Biochemist: The target is YlaC from Corynebacterium, an RNA polymerase sigma factor, or possibly just one domain of it.

Target sequence: MSTPSADDQRQFTLTYNETYTKVLAYLRRRSDADTAADLTAEVFVRAWRSREALWDAKHELAWLYGVARNVLLEFYRQRDHDQQGISALEGGASTQRTGGLPQVEHAAPDVTASVDSALDISRTLTSLTRSDQELLTLHAWEGLDAPQIAEVLGIAPGTARVHLHRARSRLAGALAGTPQTHYGSKATR

Starting 64-residue minibinder: SSEERRELIRQAVELLMSLVEEGKSAAEIRRRVREFVEENGIEVSEVRAYLYQKGDPFYYLLPP

Modelled complex:
Amino acid sequence: MSTPSADDQRQFTLTYNETYTKVLAYLRRRSDADTAADLTAEVFVRAWRSREALWDAKHELAWLYGVARNVLLEFYRQRDHDQQGISALEGGASTQRTGGLPQVEHAAPDVTASVDSALDISRTLTSLTRSDQELLTLHAWEGLDAPQIAEVLGIAPGTARVHLHRARSRLAGALAGTPQTHYGSKATR
Amino acid sequence: SSEERRELIRQAVELLMSLVEEGKSAAEIRRRVREFVEENGIEVSEVRAYLYQKGDPFYYLLPP
Repeated sequence: MSTPSADDQRQFTLTYNETYTKVLAYLRRRSDADTAADLTAEVFVRAWRSREALWDAKHELAWLYGVARNVLLEFYRQRDHDQQGISALEGGASTQRTGGLPQVEHAAPDVTASVDSALDISRTLTSLTRSDQELLTLHAWEGLDAPQIAEVLGIAPGTARVHLHRARSRLAGALAGTPQTHYGSKATR
Repeated sequence: SSEERRELIRQAVELLMSLVEEGKSAAEIRRRVREFVEENGIEVSEVRAYLYQKGDPFYYLLPP
């Protein structure tokens, strides 16, 4: 307790308590619950080591999302390497994926509700480039503005603003090309 | 005894903190701490509980 870093631990604990759930949610949306828990731990180990940069950041949460993004990219790169050498279906070494939690719980069957609008939006989003998808989801799901997105992605704020604007326009255009789009309905008149 | 067990738990925490400061990954920290507790006849849950009781945020590094 009486280490030279006691004040640092108190300050870091406050940051952790304010940001943990958001970082976990960011990772869970882009992976799964077990993976997200593991990667969140890695994010905060890195954040502790770089805590001076964290506390100097203009947007602490965006800085943490930047770390989380790097950790996530590393995770997928390593997983791709492992799958090249080993069948993923045979991966008993894959800890969280061995069916840990859920049995399946299907799912009260939804016999007919195709949720066509939700599927159309989801298909439209996934039809865009991965760069566009990242910009749009950082904005829509994490609620970030262009300067914060710039910090997450390590790009200039002006670049983030232009790319986000274009990504939003491409999404709107793609939605207008689908039946019953909200943009299409308004834009035609 | 219980004093010896508490000292081993404290040593596990010191190992954890040194690995954090050395720049080891969360996965490597967990592995090294797990190896230490197994070799010394204590449980990971005891180390995690010690950290949690002290309000130490690093309890999140260890599985429940």

Where is the site?

Structural biologist: Mostly on target helices, taking in Q9, F12, T13, Y16 and N17, then A41, E42, F44, V45, W48 and R49. The structures and changes in binding described here are all computed, never measured. Each variant is compared with the incumbent, the best design so far.

Biochemist: Take F58E with Y60L, both in the binder's fourth helix. F58 rests on target W48, while Y60 lies against target Y16, A41 and F44 and hydrogen-bonds to the V45 backbone.

Structural biologist: The pair ranks lower, and the binder's placement becomes uncertain. Removing both rings and putting a charge on a nonpolar surface could be costly, but the effects cannot be separated.

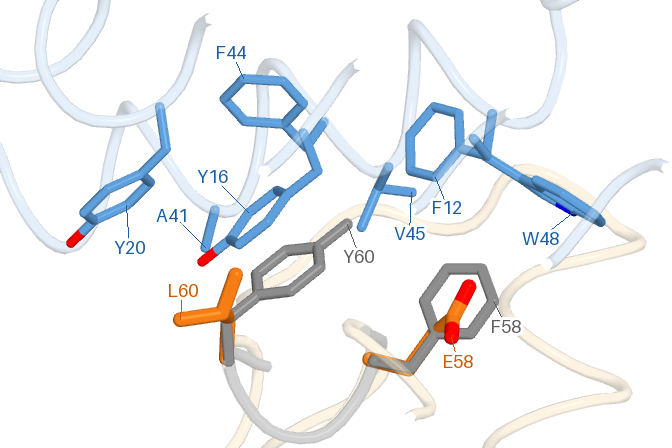
F58E and Y60L overlaid on the earlier pose near target Y16, F44 and W48, with old side chains gray, new ones orange and target residues blue. Here and below, any dashes link polar atoms that lie close in one sampled model; the discussion ignores those that don't recur across predictions.

Biochemist: What about A26P? This second-helix alanine nestles against target A41 and E42, with a backbone hydrogen bond to E42.

Structural biologist: It is predicted to destabilize the complex strongly, and no reliable binding arrangement emerges. Proline lacks an amide hydrogen and adds a ring, so it probably disrupts that bond or crowds the spot.

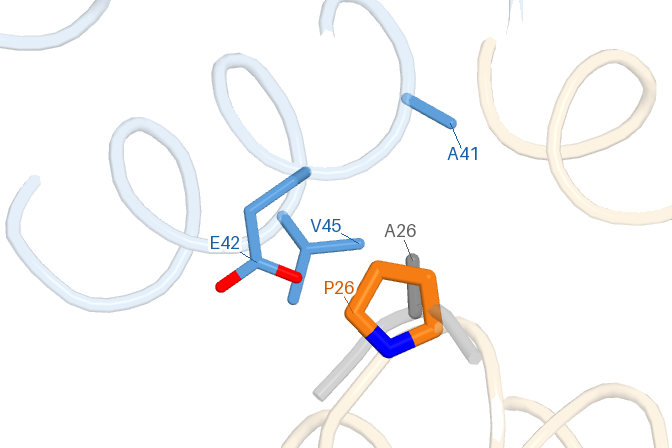
A26P beside target A41, E42 and V45.

Biochemist: And M17I with S25Y? The binder's M17, in its first helix, has no consistent target contact, and its loop residue S25 grazes target E42.

Structural biologist: Predicted binding is reduced, with no dependable placement to explain why. Either mutation could be responsible.

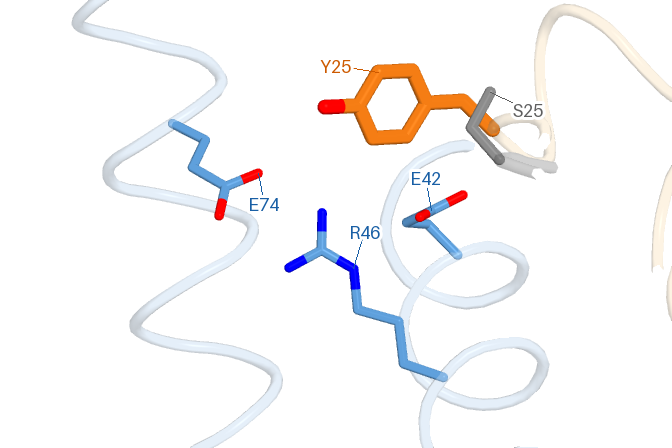
S25Y near target E42, R46 and E74.

Biochemist: In that same loop, K24 hydrogen-bonds through its backbone to target R49. What does K24W do?

Structural biologist: Predicted binding is improved, making this the incumbent. W24 keeps the backbone bond and shows no new contact. Removing a positive charge near an arginine may help, though that is an inference.

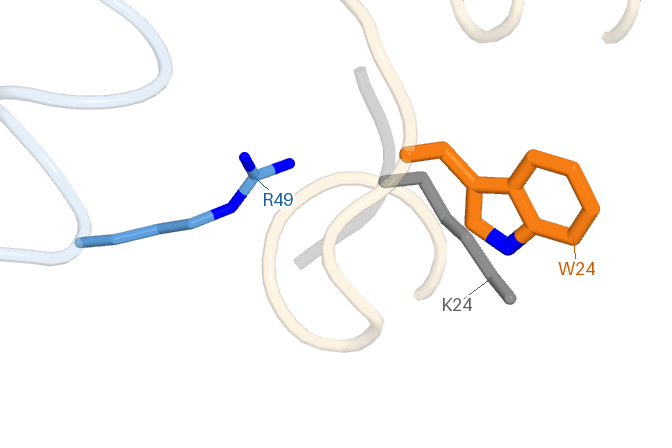
K24W next to target R49.

Biochemist: Now R30I, D56H and Y60F. The binder's R30, in the second helix, forms a salt bridge with target D38. Its loop residue D56 brushes target Q9, and Y60 here leans on target Y16.

Structural biologist: Together they are predicted to stabilize the complex, and all are carried forward. I30 gives up the salt bridge, H56 hydrogen-bonds to Q9, and F60 meets both Y16 and F44. The binder's L61 also reaches target A41. Better nonpolar packing is plausible, but no single mutation can take the credit.

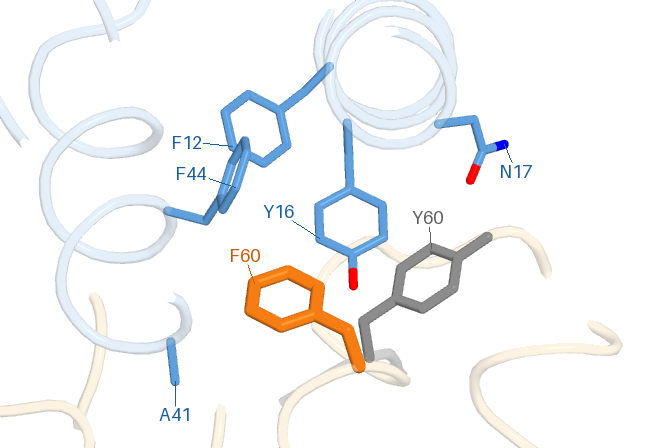
Y60F among target F12, Y16, N17, A41 and F44.

Biochemist: How about G23P, G55N and L61V? Both glycines are in binder loops, G23 skimming target R49 and G55 skimming Q9 and T13. L61, in the fourth helix, covers target A41 and V45.

Structural biologist: That variant ranks lower. P23 and N55 remain peripheral, and V61 hardly reaches V45. The binder's F58 loses V45 too, although its E22 gains a backbone bond to R49. Valine may be too short, or the loops may need glycine's flexibility.

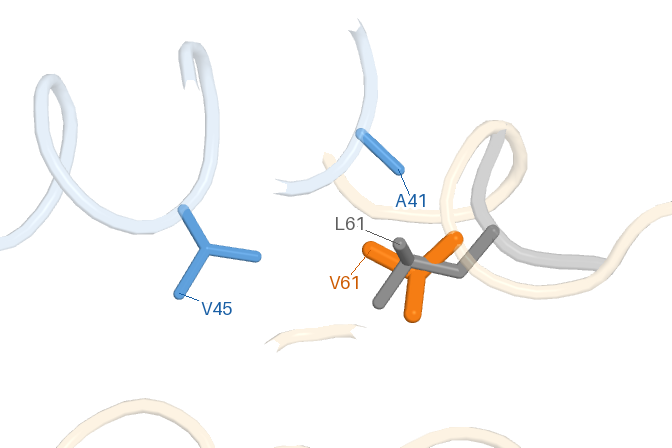
L61V facing target A41 and V45.

Biochemist: Consider V20Y with F60L. The binder's V20, in the first helix, makes a backbone hydrogen bond to target R49, and F60 sits against target Y16 and F44.

Structural biologist: Predicted binding is greatly reduced, and the binder shifts. Y20 keeps the bond and presses on target V45, W48 and R49. L60 trades F44 for T13 and bonds through its backbone to Y16. Meanwhile binder A26 gains V45, E21 loses its hydrogen bond to W48, and L61 leaves A41. The new contacts may simply reflect a poorer seating.

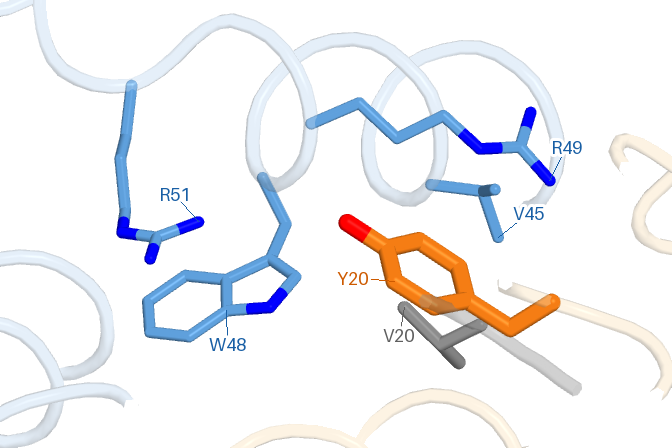
V20Y near target V45, W48, R49 and R51.

Biochemist: And V20Y with F60M, starting from those same contacts?

Structural biologist: This ranks far lower too, without a trustworthy arrangement. Both variants add bulk at 20 and remove the ring at 60, so either could be the problem.

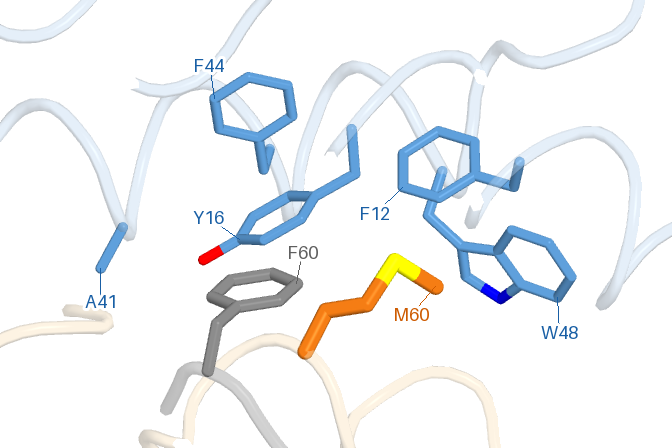
F60M amid target F12, Y16, A41, F44 and W48.

Biochemist: Next is A26N with F58M. A26 still tucks against target A41 and E42, and F58 spans target V45 and W48.

Structural biologist: The combination is predicted to destabilize the complex severely, leaving the binder's position unresolved. Like proline, asparagine may be too large at 26, though this variant does not isolate it.

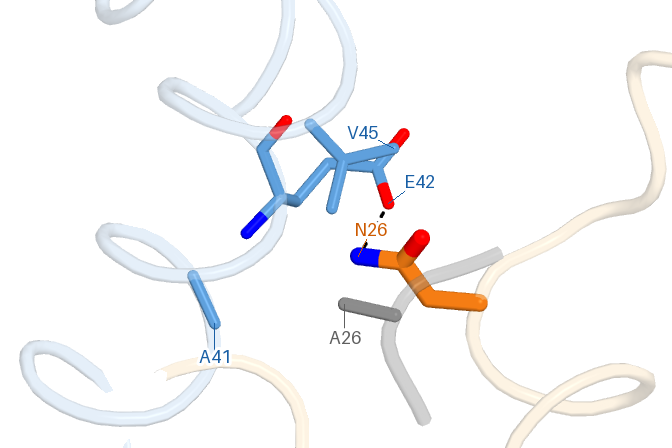
A26N beside target A41, E42 and V45.

Biochemist: What about A27E, at a second-helix binder position with no lasting target contact?

Structural biologist: It ranks lower. E27 has no lasting partner either, so the contacts offer no explanation. Longer-range repulsion from the target's acidic D38 and E42 is one possibility.

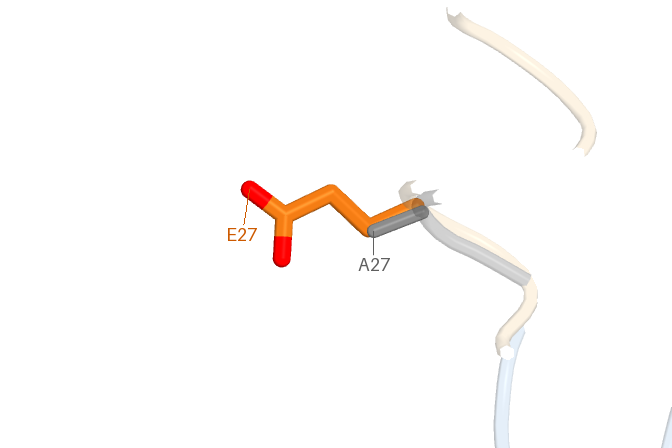
A27E, with no target residue close enough to be drawn.

Biochemist: F58Y adds a hydroxyl to the binder ring lying on target V45 and W48. What happens?

Structural biologist: Predicted binding is sharply reduced. Y58 stays on W48 and even hydrogen-bonds to it, but loses V45, while binder L61 loses A41. The bond probably cannot repay the cost of fitting a polar group into this nonpolar patch.

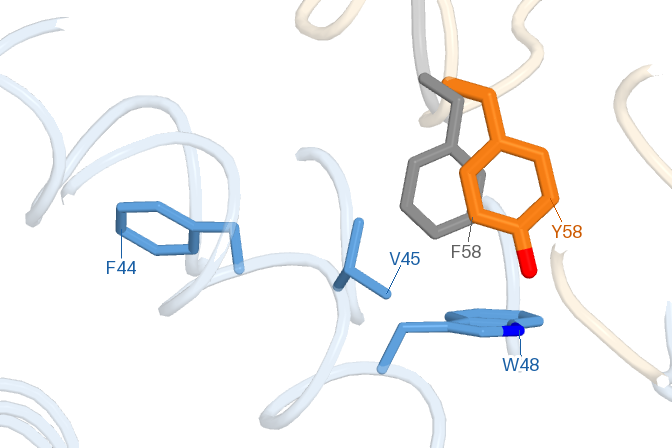
F58Y against target F44, V45 and W48.

Biochemist: Then E43S with F58M. The binder's E43 is a loop residue with no regular target contact, and F58 again lies on V45 and W48.

Structural biologist: This ranks higher and becomes the incumbent. S43 stays clear of the target, and M58 rests on W48 alone. The E21 bond to W48 and the L61 contact with A41 both go, so the contacts don't explain the gain. Still, methionine is evidently tolerated, which points to A26N as the earlier liability.

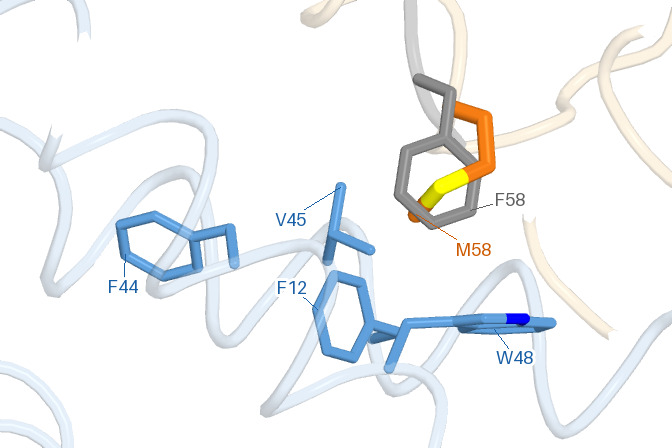
F58M near target F12, F44, V45 and W48.

Biochemist: With binder M58 now on target W48, what does M58K do?

Structural biologist: It is predicted to destabilize the complex considerably. K58 still lies on W48, and binder Y59 picks up target Y16. Lysine resembles methionine in shape, so the likely penalty is partly burying its charge.

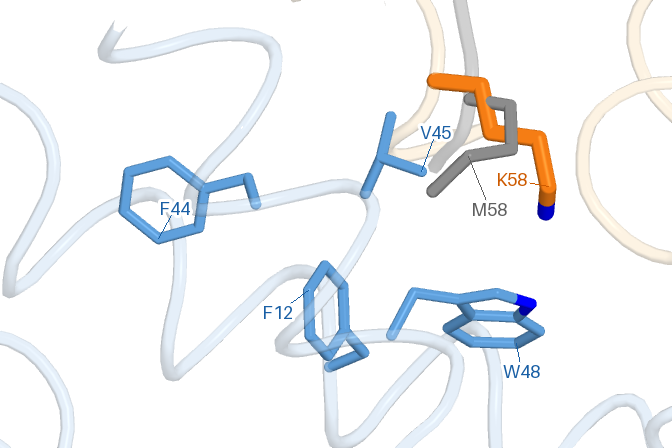
M58K near target F12, F44, V45 and W48.

Biochemist: Take E21D, G23N and I29L. These binder residues make only glancing contacts: first-helix E21 with target W48, G23 with R49, and second-helix I29 with V45 and R49.

Structural biologist: The set ranks much lower. D21 and N23 remain marginal, and L29 settles more fully on V45, which hardly accounts for a loss. Both variants replacing G23 fare badly, hinting that the loop needs glycine, but both carry other mutations.

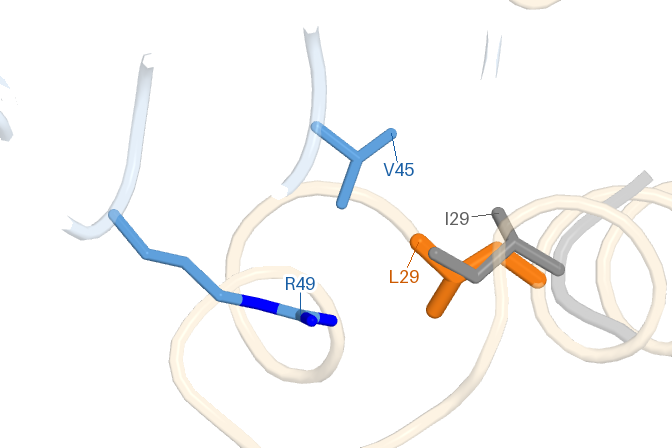
I29L by target V45 and R49.

Biochemist: And K54E with L61F? The binder's K54, in the third helix, just reaches target Q9, and L61 sits on target V45.

Structural biologist: Predicted binding is heavily reduced. E54 loses Q9, while F61 spreads across target F12, F44, V45 and W48. The ring may be too bulky despite its wider reach, or the charge reversal may be to blame.

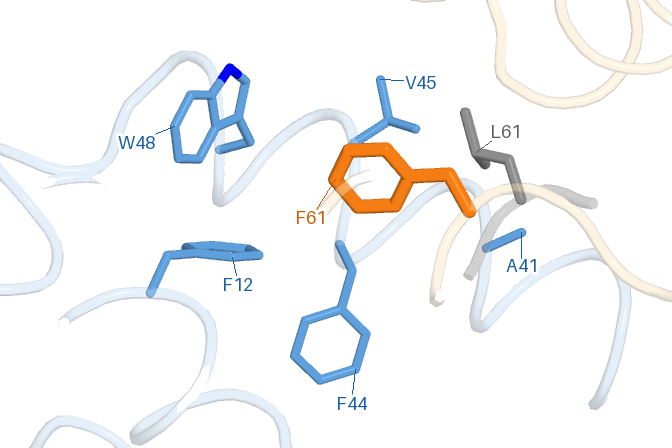
L61F among target F12, A41, F44, V45 and W48.

Biochemist: What about V37A with H56N? The binder's V37, in the second helix, makes no sustained target contact, and H56 leans on target Q9.

Structural biologist: The pair is predicted to stabilize the complex, giving a new incumbent. A37 remains off the interface, and N56 only brushes Q9, so the contacts reveal no cause. Alanine favors helices and asparagine suits turns, so the benefit might lie in the binder's own fold.

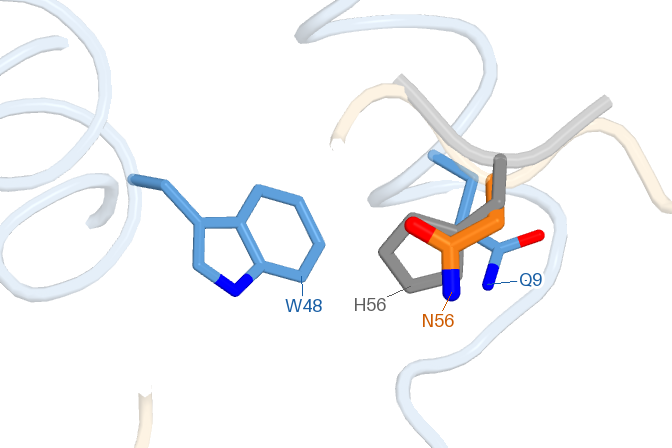
H56N near target Q9 and W48.

Biochemist: How does M58L fare, replacing the methionine on target W48?

Structural biologist: Predicted binding is essentially unchanged, and the incumbent stays. L58 keeps the W48 contact, consistent with this spot accepting several nonpolar shapes.

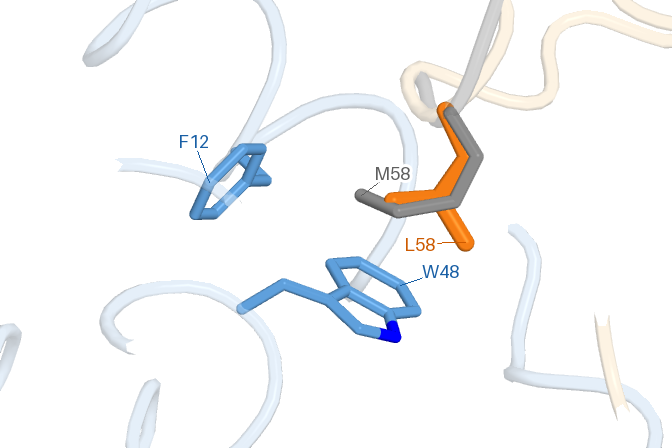
M58L beside target F12 and W48.

Biochemist: Now W24K, M58Y and F60L. The binder's W24 has its backbone bond to target R49, M58 lies on W48, and F60 contacts Y16, A41, F44 and V45.

Structural biologist: That ranks far lower, with no convincing placement. It undoes the favorable K24W, restores the disfavored tyrosine at 58 and removes the ring at 60, so each may contribute.

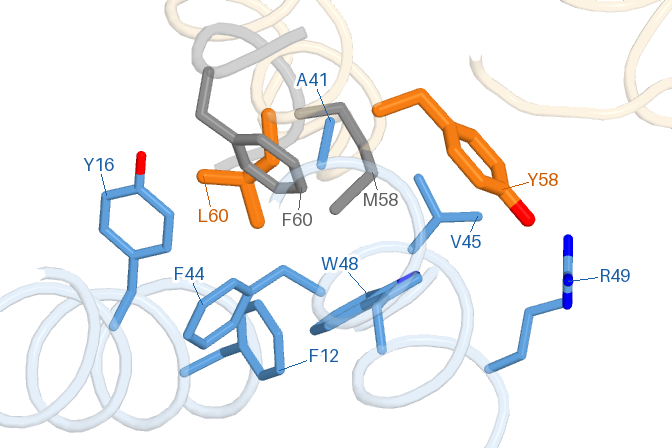
F60L and M58Y near target Y16, F44, V45 and W48.

Biochemist: Which design comes out best overall?

Structural biologist: The one carrying K24W, R30I, V37A, E43S, D56N, F58M and Y60F. It ranks far higher than the start, and its interface is predicted with confidence.

Final sequence: SSEERRELIRQAVELLMSLVEEGWSAAEIIRRVREFAEENGISVSEVRAYLYQKGNPMYFLLPP

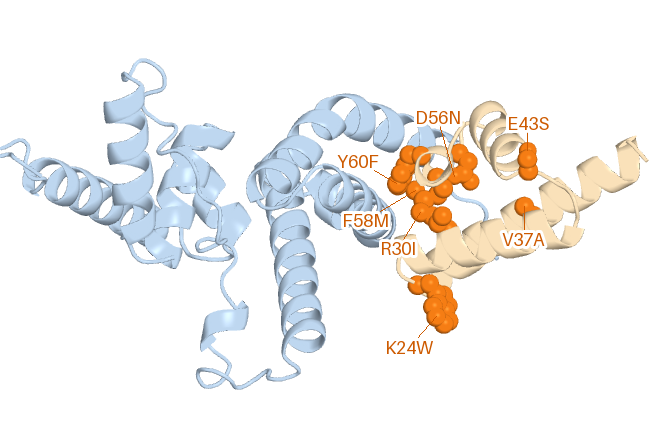
The final complex, with the target pale blue, the binder pale orange and side chains that differ from the start as orange spheres.

Biochemist: So what does this target want from a binder?

Structural biologist: The predictions favor nonpolar side chains from the binder's fourth helix: P57 against target Q9, F12 and W48, M58 on W48, F60 across Y16, A41, F44 and V45, and L61 on V45. Position 58 takes methionine, leucine or phenylalanine. Phenylalanine at 60 and leucine at 61 look the safest choices, although neither position is ever varied alone.

They also favor backbone hydrogen bonds from binder V20 and W24 to target R49, and from A26 to E42, with tryptophan preferred over lysine at 24 and a small residue at 26.

They argue against lysine or tyrosine at 58, proline at 26 and glutamate at 27, and more tentatively against bulk at 20 or replacing G23. An added contact or hydrogen bond is not enough to improve predicted binding if the side chain doesn't suit its surroundings.